Nanobody substitutions against a Rubrobacteraceae clan AA aspartic protease

Target, a clan AA aspartic protease from a Rubrobacteraceae bacterium (possibly one domain of it): MRGRVVADGTEAVLSLGVFDPGRGGGQANVRAVIDTGFTGHVTLPPRVVRSLALPDLGSEELMLADGSTEIASVHRATVEWHGRPRTVPALAIGGDPLVGMALLAGSRLVMDAVPGGEGVIEER

Starting nanobody, numbered sequentially along the chain: QVQLVESGGGLVQAGGSLRLSCAASRSGLFIYLVGWYRQAPGKQRELVADILGNGKINYADSVKGRFTIARDNAKNTAYLQMNSLKPEDTAVYYCNALDTSGNLGFLWGQGTQVTVSS

Folding the sequences together gives this model.
Amino acid sequence: MRGRVVADGTEAVLSLGVFDPGRGGGQANVRAVIDTGFTGHVTLPPRVVRSLALPDLGSEELMLADGSTEIASVHRATVEWHGRPRTVPALAIGGDPLVGMALLAGSRLVMDAVPGGEGVIEER
Amino acid sequence: QVQLVESGGGLVQAGGSLRLSCAASRSGLFIYLVGWYRQAPGKQRELVADILGNGKINYADSVKGRFTIARDNAKNTAYLQMNSLKPEDTAVYYCNALDTSGNLGFLWGQGTQVTVSS
């Protein structure tokens, strides 16, 4: 899979296909930030979760980067990962969608950490 | 370590019935959801039925009226009653739950083979 470092050099991003085929939901491609500091699989804005009708599985309490806590709903999502569907828990959190370490597990991340640099996620 | 173990598969003639069981090694594993999936050779794994945390149940169109999903939280067990079986129901059946004991992740059993002969 391929991504890009944004023009200001602060983030690496990729396009991620998201859907849930088991409940008749739609499909979307989201611009997700690769975040190795996030231990989960993915986060999605609540708007995307609603538009795809992703099933609500319950809630989790999260510690945010500023030390505050937030309750986020957990949803079943399917993502296209290395050309295959993969069912993962998604946290409904505002802001940019994130791809975390749980999804990256088993891959090699190679990134040119410069503005416009290429990122590559290889299946290992 | 948390595990899901499916049982109750086997060979059955068309029109027959089977009851699949999924035993969880930890209490509360089916609180958020339980799902049954199946995978036939050369096909992608597909959702057959689920029960969500709010109690809502869904079935794939191909099994509606023939299959019934249930859970018994006191026994840490989920079930799939399969009636009026057809050869196209032949697959490996997997149960699935959300594991919350560490990082969130879906937990899968090893699967149980169901073979429906004509």
């Amino acid at each position: 899979m391929r991504g890009r470092v944004v023009a200001d050099g602060t983030e690496a991003v990729l396009s991620l296909g998201v859907f849930d085929p088991g409940r008749g939901g739609g499909q979307a491609n989201v611009r997700a930030v690769i975040d190795t500091g996030f231990t989960g699989h993915v986060t999605l804005p609540p708007r995307v979760v609603r538009s795809l009708a992703l099933p609500d599985l319950g809630s989790e309490e999260l510690m945010l980067a500023d030390g505050s806590t937030e309750i986020a709903s957990v949803h079943r999502a399917t993502v296209e990962w290395h050309g295959r569907p993969r069912t993962v828990p998604a946290l409904a959190i505002g802001g940019d969608p994130l791809v975390g370490m749980a999804l990256l597990a088993g891959s090699r991340l190679v990134m040119d950490a410069v503005p416009g640099g290429e990122g590559v996620i290889e299946e290992r | 370590q948390v595990q899901l173990v499916e049982s109750g598969g086997g060979l059955v003639q068309a029109g027959g019935s089977l009851r699949l069981s999924c035993a969880a090694s930890r209490s509360g594993l089916f609180i958020y959801l339980v799902g049954w999936y199946r995978q036939a050779p050369g096909k992608q794994r597909e959702l057959v039925a689920d029960i969500l945390g709010n109690g809502k149940i869904n079935y794939a169109d191909s099994v509606k009226g023939r299959f019934t999903i249930a859970r018994d939280n006191a026994k840490n067990t989920a079930y799939l009653q399969m009636n009026s079986l057809k050869p196209e129901d032949t697959a490996v059946y997997y149960c699935n739950a959300l594991d919350t004991s560490g990082n969130l992740g879906f937990l899968w059993g090893q699967g149980t083979q169901v073979t429906v002969s004509s």

Binding was never measured, and all structures and outcomes here are computed predictions.

Trial 1. N58->P changed a binder CDR2 residue that hydrogen-bonded to the backbone of target G22 and rested against target R23. Predicted binding after this substitution was sharply reduced. The variant could not be placed on the target with confidence. Proline has no side-chain amide and constrains the backbone, so it probably removed the link to the target loop and may also have distorted CDR2.

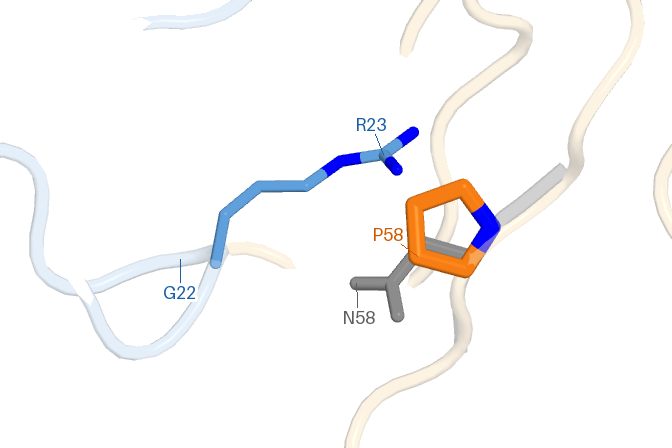
N58->P overlaid on the earlier pose near target G22 and R23, with the old side chain gray, the new one orange and target residues blue. In every panel, a dashed line is a polar contact in that particular model; a bond that most other predictions lack is treated as absent in the text.

Trial 2. L33->R replaced a binder CDR1 leucine that lay against L57, on a target strand. The result was a steep decline in predicted binding, and no reliable binding mode emerged. Arginine likely suited this spot poorly because it put a charge into a hydrophobic contact, close to the target's own positive R76.

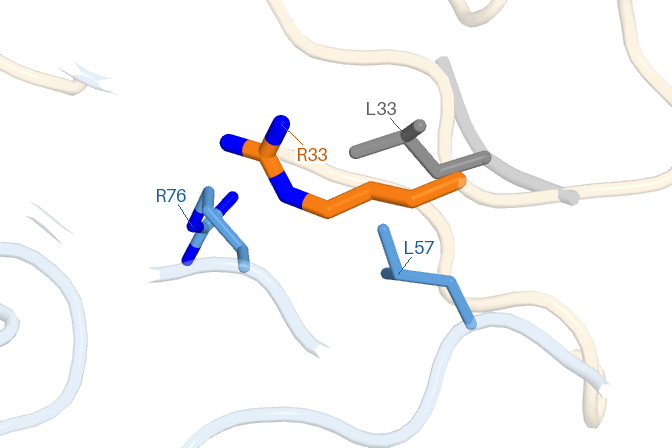
L33->R overlaid on the earlier pose, with target L57 and R76.

Trial 3. I57->Y altered a binder CDR2 residue that only grazed target R23. The modelled interaction suffered, and the variant's position on the target was uncertain. So marginal a contact did not explain the loss. The isoleucine may have mattered more for the shape of CDR2 than for touching the target.

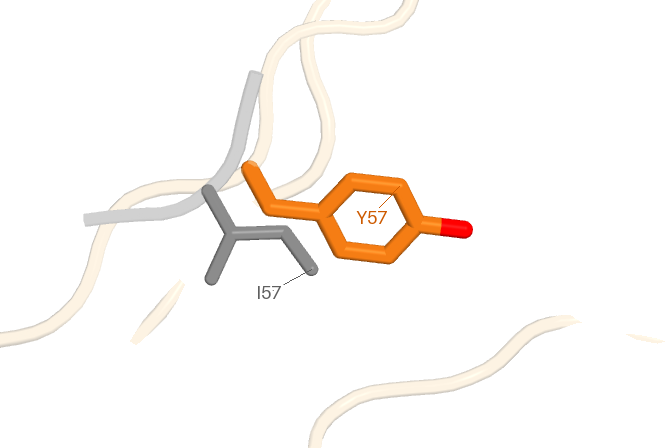
Close-up of I57->Y, with no target residue near enough to be drawn.

Trial 4. G105->R added a long, charged side chain in binder CDR3, where glycine had minimal contact with target H41 and P89. Predicted binding improved, and the variant became the best design so far. R105 only brushed the same two residues, so contacts did not account for the gain. One possibility is that replacing a flexible glycine steadied the loop between binder L104 and F106.

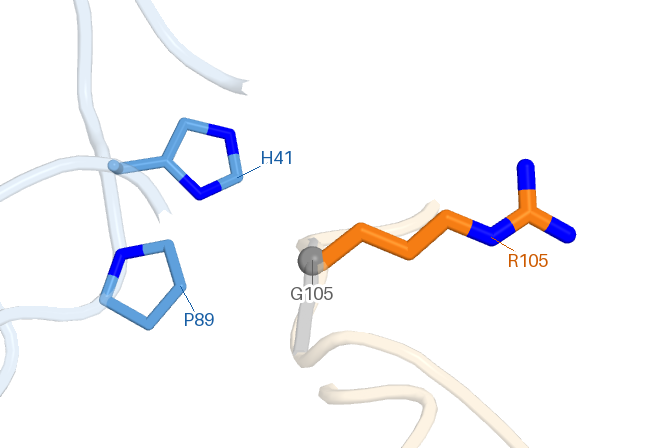
G105->R beside target H41 and P89.

Trial 5. N58->V, made in the design carrying R105, replaced the binder asparagine that bonded to the target G22 backbone and leaned on R23. The variant was predicted to bind far worse and had no trustworthy pose. Valine lacks proline's backbone restriction, yet both fared badly. This pointed to the loss of the hydrogen-bonding amide as the likely shared cause.

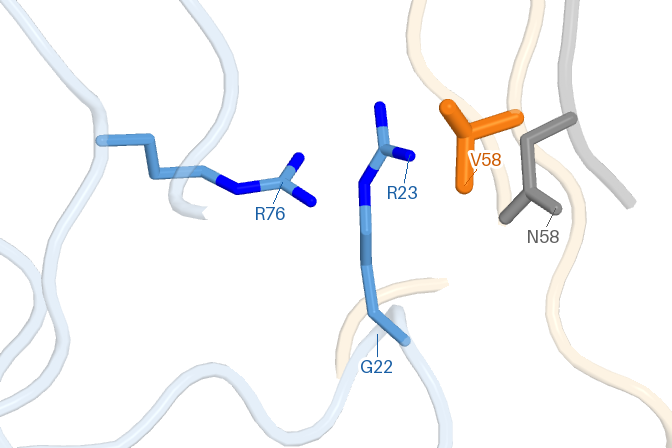
N58->V with target G22, R23 and R76.

Trial 6. D50->Q removed the charge from a binder CDR2 residue that formed salt bridges with target R23 and R76. Computed binding was greatly reduced, and the complex was no longer predicted with confidence. Glutamine can hydrogen-bond but cannot balance a positive charge. The two arginines probably needed an acidic partner, although glutamine's extra length may also have counted against it.

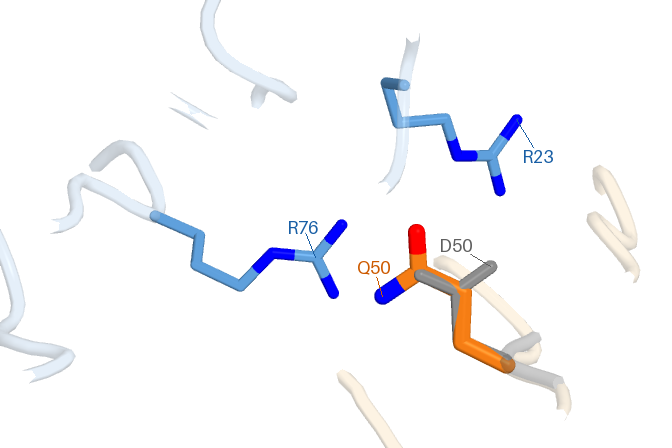
D50->Q overlaid on the earlier pose, with target R23 and R76.

Trial 7. F106->L shrank a binder CDR3 side chain that nestled against target L57, R76, T87, V88 and P89. It brought a large decline in expected binding and left no dependable pose. Hydrophobicity alone appeared insufficient here. The broad, flat ring probably covered this patch of target strands in a way that a smaller, branched side chain could not.

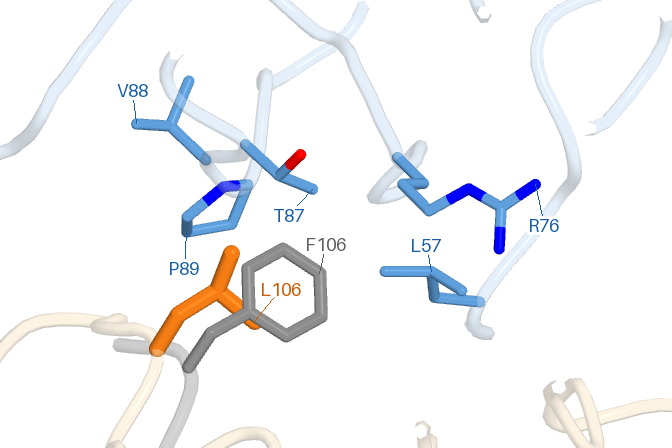
F106->L among target L57, R76, T87, V88 and P89.

Trial 8. R105->W exchanged the binder arginine that skimmed target H41 and P89 for a large aromatic residue. The predicted interaction was essentially unaffected, and R105 was kept. Tryptophan settled against target H41 and A102, and binder N103 gained a hydrogen bond to the target T39 backbone, with no net benefit. That two such different side chains performed alike suggested that the earlier gain came from losing glycine more than from adding charge.

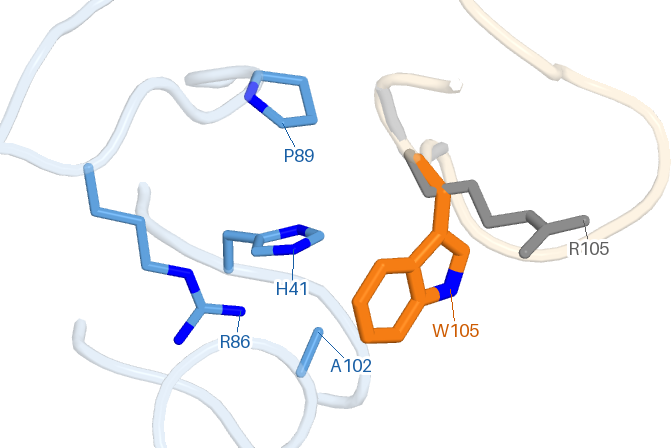
R105->W with target H41, R86, P89 and A102.

Trial 9. L104->F enlarged a binder CDR3 residue whose side chain met target E60, V74 and P89 and whose backbone hydrogen-bonded to target H41. Modelled binding deteriorated. Phenylalanine kept the three side-chain contacts and binder N103 gained a bond to the target T39 backbone, but the H41 bond disappeared. Target R23 also lost its salt bridge with binder D50 and its contact with binder N58. The larger ring may have nudged the binder enough to loosen the CDR2 side of the interface.

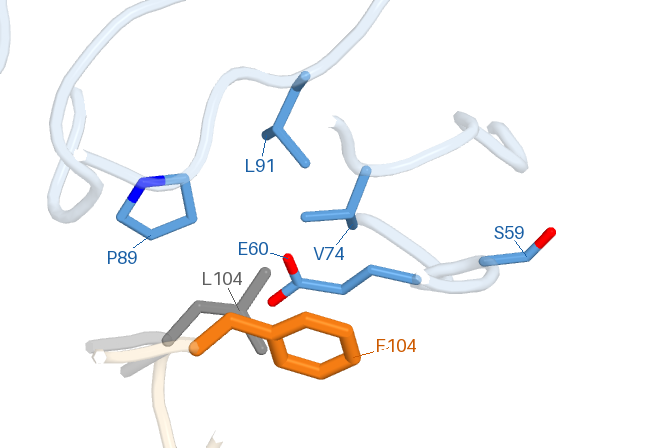
L104->F with target S59, E60, V74, P89 and L91.

Trial 10. F106->S put a small polar residue in place of the binder ring that spanned target L57, R76, T87, V88 and P89. The variant was expected to bind much worse. Serine hydrogen-bonded to target R76, and the pose shifted. Binder L33 picked up target P55 and R76, and binder Y37 reached target G22. However, binder Q44 left target P85, binder L47 left G22, and binder D50 lost its salt bridge with R76. Together with the leucine result, this suggested that the ring anchored the binder's orientation.

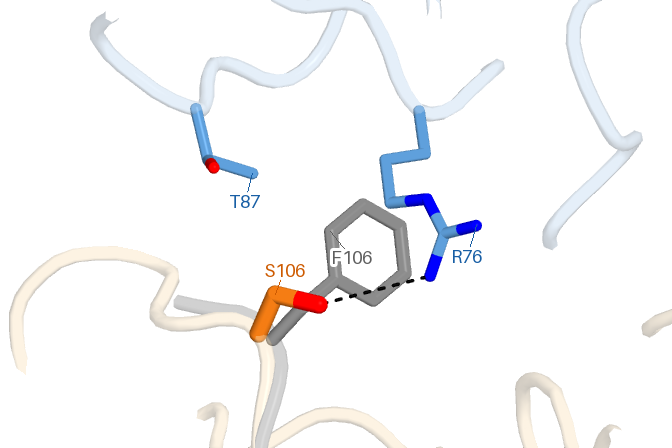
F106->S with target R76 and T87, the old binder overlaid on the new pose.

Trial 11. Y32->E introduced an acid at a binder CDR1 position that, in the best design so far, lay against target G58. Predicted binding was heavily reduced, and no convincing complex was obtained. The starting design had placed this tyrosine within hydrogen-bonding reach of target E60, so glutamate probably faced a like charge while also giving up the ring's contact.

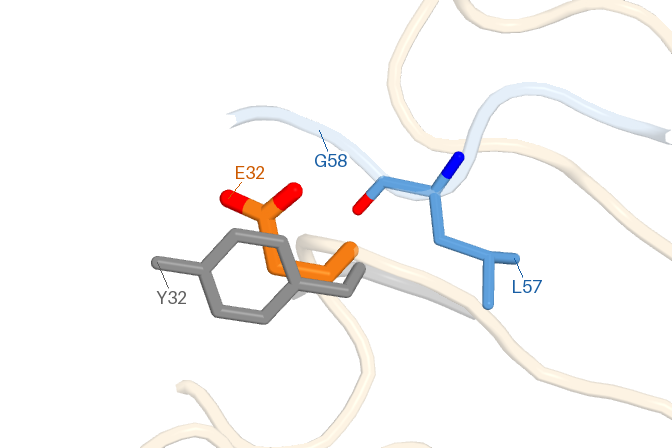
Y32->E beside target L57 and G58.

Trial 12. Y32->I swapped the same binder tyrosine, resting on target G58, for a branched hydrophobic residue. A decline in computed binding followed, though a smaller one than with glutamate. Isoleucine contacted target L57 instead of G58. It would have avoided charge repulsion, but was probably too short and nonpolar to engage the backbone and acidic side chain along this strand.

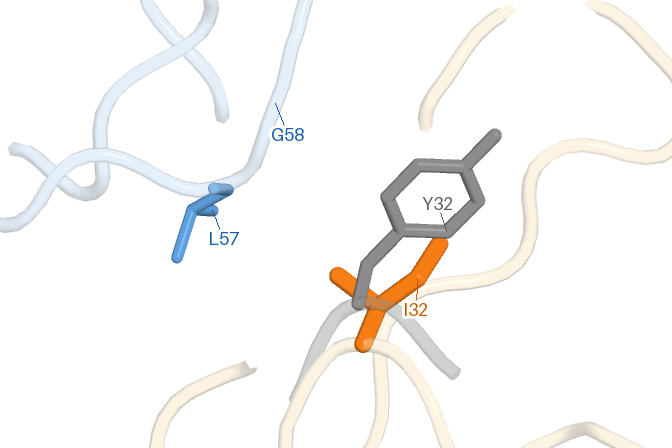
Y32->I beside target L57 and G58.

Trial 13. L104->Y placed a hydroxyl-bearing ring where the binder leucine touched target E60, V74 and P89 and made its backbone bond to H41. The predicted interaction suffered badly. Tyrosine kept the three side-chain contacts and hydrogen-bonded to the target S59 backbone, while binder N103 bonded to the target T39 backbone. As with phenylalanine, the H41 bond was lost. The new bonds apparently could not offset a side chain too large for the site.

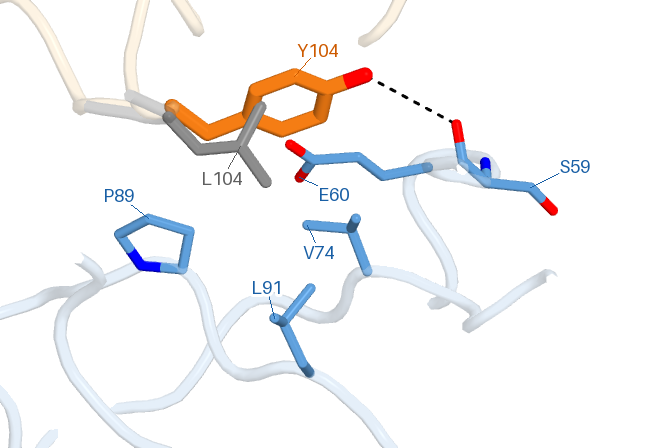
L104->Y with target S59, E60, V74, P89 and L91.

Trial 14. L104->A trimmed the binder leucine that sat among target E60, V74 and P89 to a methyl side chain. Expected binding deteriorated severely. Alanine reached only P89, and the backbone bond to target H41 was again absent. With larger and smaller residues both disfavored, the site seemed to need a hydrophobic group of about leucine's size.

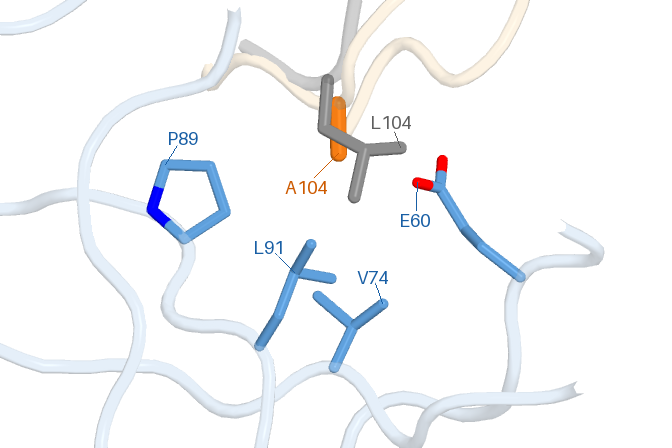
L104->A with target E60, V74, P89 and L91.

Trial 15. Y32->R gave a positive charge to the binder CDR1 position that contacted target G58. The variant was predicted to bind better and became the best design so far, now carrying R32 and R105. Arginine hydrogen-bonded to the backbone of target L57 and S59 and formed a salt bridge with E60. Its length, hydrogen-bond donors and charge likely complemented this strand, which would also explain why isoleucine fell short and glutamate did worse still.

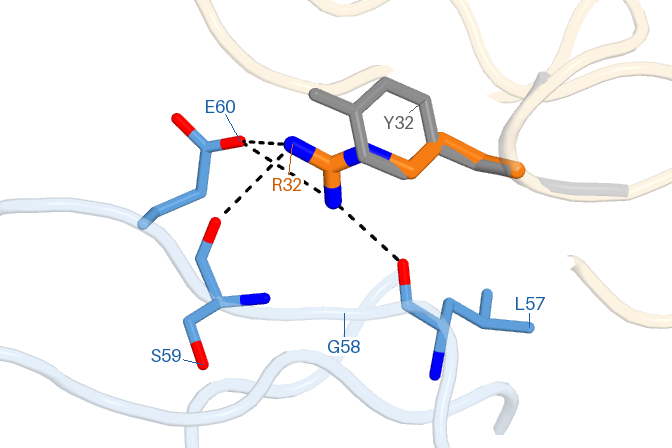
Y32->R with target L57, G58, S59 and E60.

Trial 16. K56->S replaced a binder CDR2 lysine whose positive charge lay close to that of target R23. Predicted binding was improved, and the substitution was kept. S56 hydrogen-bonded to R23 through both its backbone and its side chain. Binder D50 also came into closer contact with R23, and binder N58 regained its bond to the target G22 backbone. Relieving the repulsion probably let CDR2 close around the target loop.

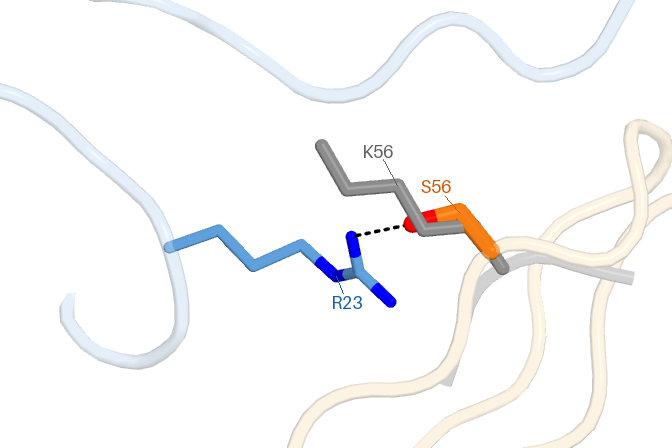
K56->S beside target R23.

The best design overall carried Y32->R/K56->S/G105->R. It was predicted to bind far better than the starting nanobody, with a confidently modelled interface.

Final sequence: QVQLVESGGGLVQAGGSLRLSCAASRSGLFIRLVGWYRQAPGKQRELVADILGNGSINYADSVKGRFTIARDNAKNTAYLQMNSLKPEDTAVYYCNALDTSGNLRFLWGQGTQVTVSS

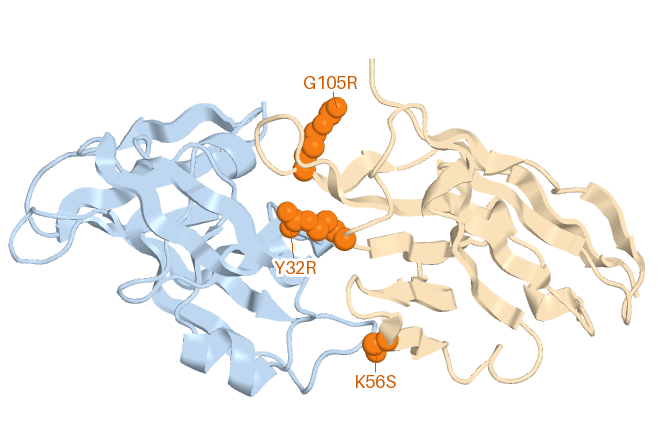
The final complex, with the target pale blue, the binder pale orange and the side chains changed by Y32->R/K56->S/G105->R as orange spheres.

Against this target, the predictions favored a hydrophobic core with well-matched charges around it. The patch around target L57, V74 and P89 was best served by an aromatic ring at binder 106 and leucines at binder 33 and 104. Binder L98 also contributed contacts there, as L47 and L52 did at nearby target loops, but those three were never varied. Target R23 and R76 favored aspartate at binder 50, and the G22–R23 loop favored asparagine at binder 58 and a small, neutral hydrogen-bonding residue at binder 56. The target strand from L57 to E60 favored arginine at binder 32. At binder 105, arginine was preferred to glycine, and tryptophan served about equally well.

The predictions argued against like charges near target R23, R76 or E60, against shrinking binder F106 or resizing binder L104, and against tyrosine in place of binder I57. Added contacts did not help when they came at the cost of these features.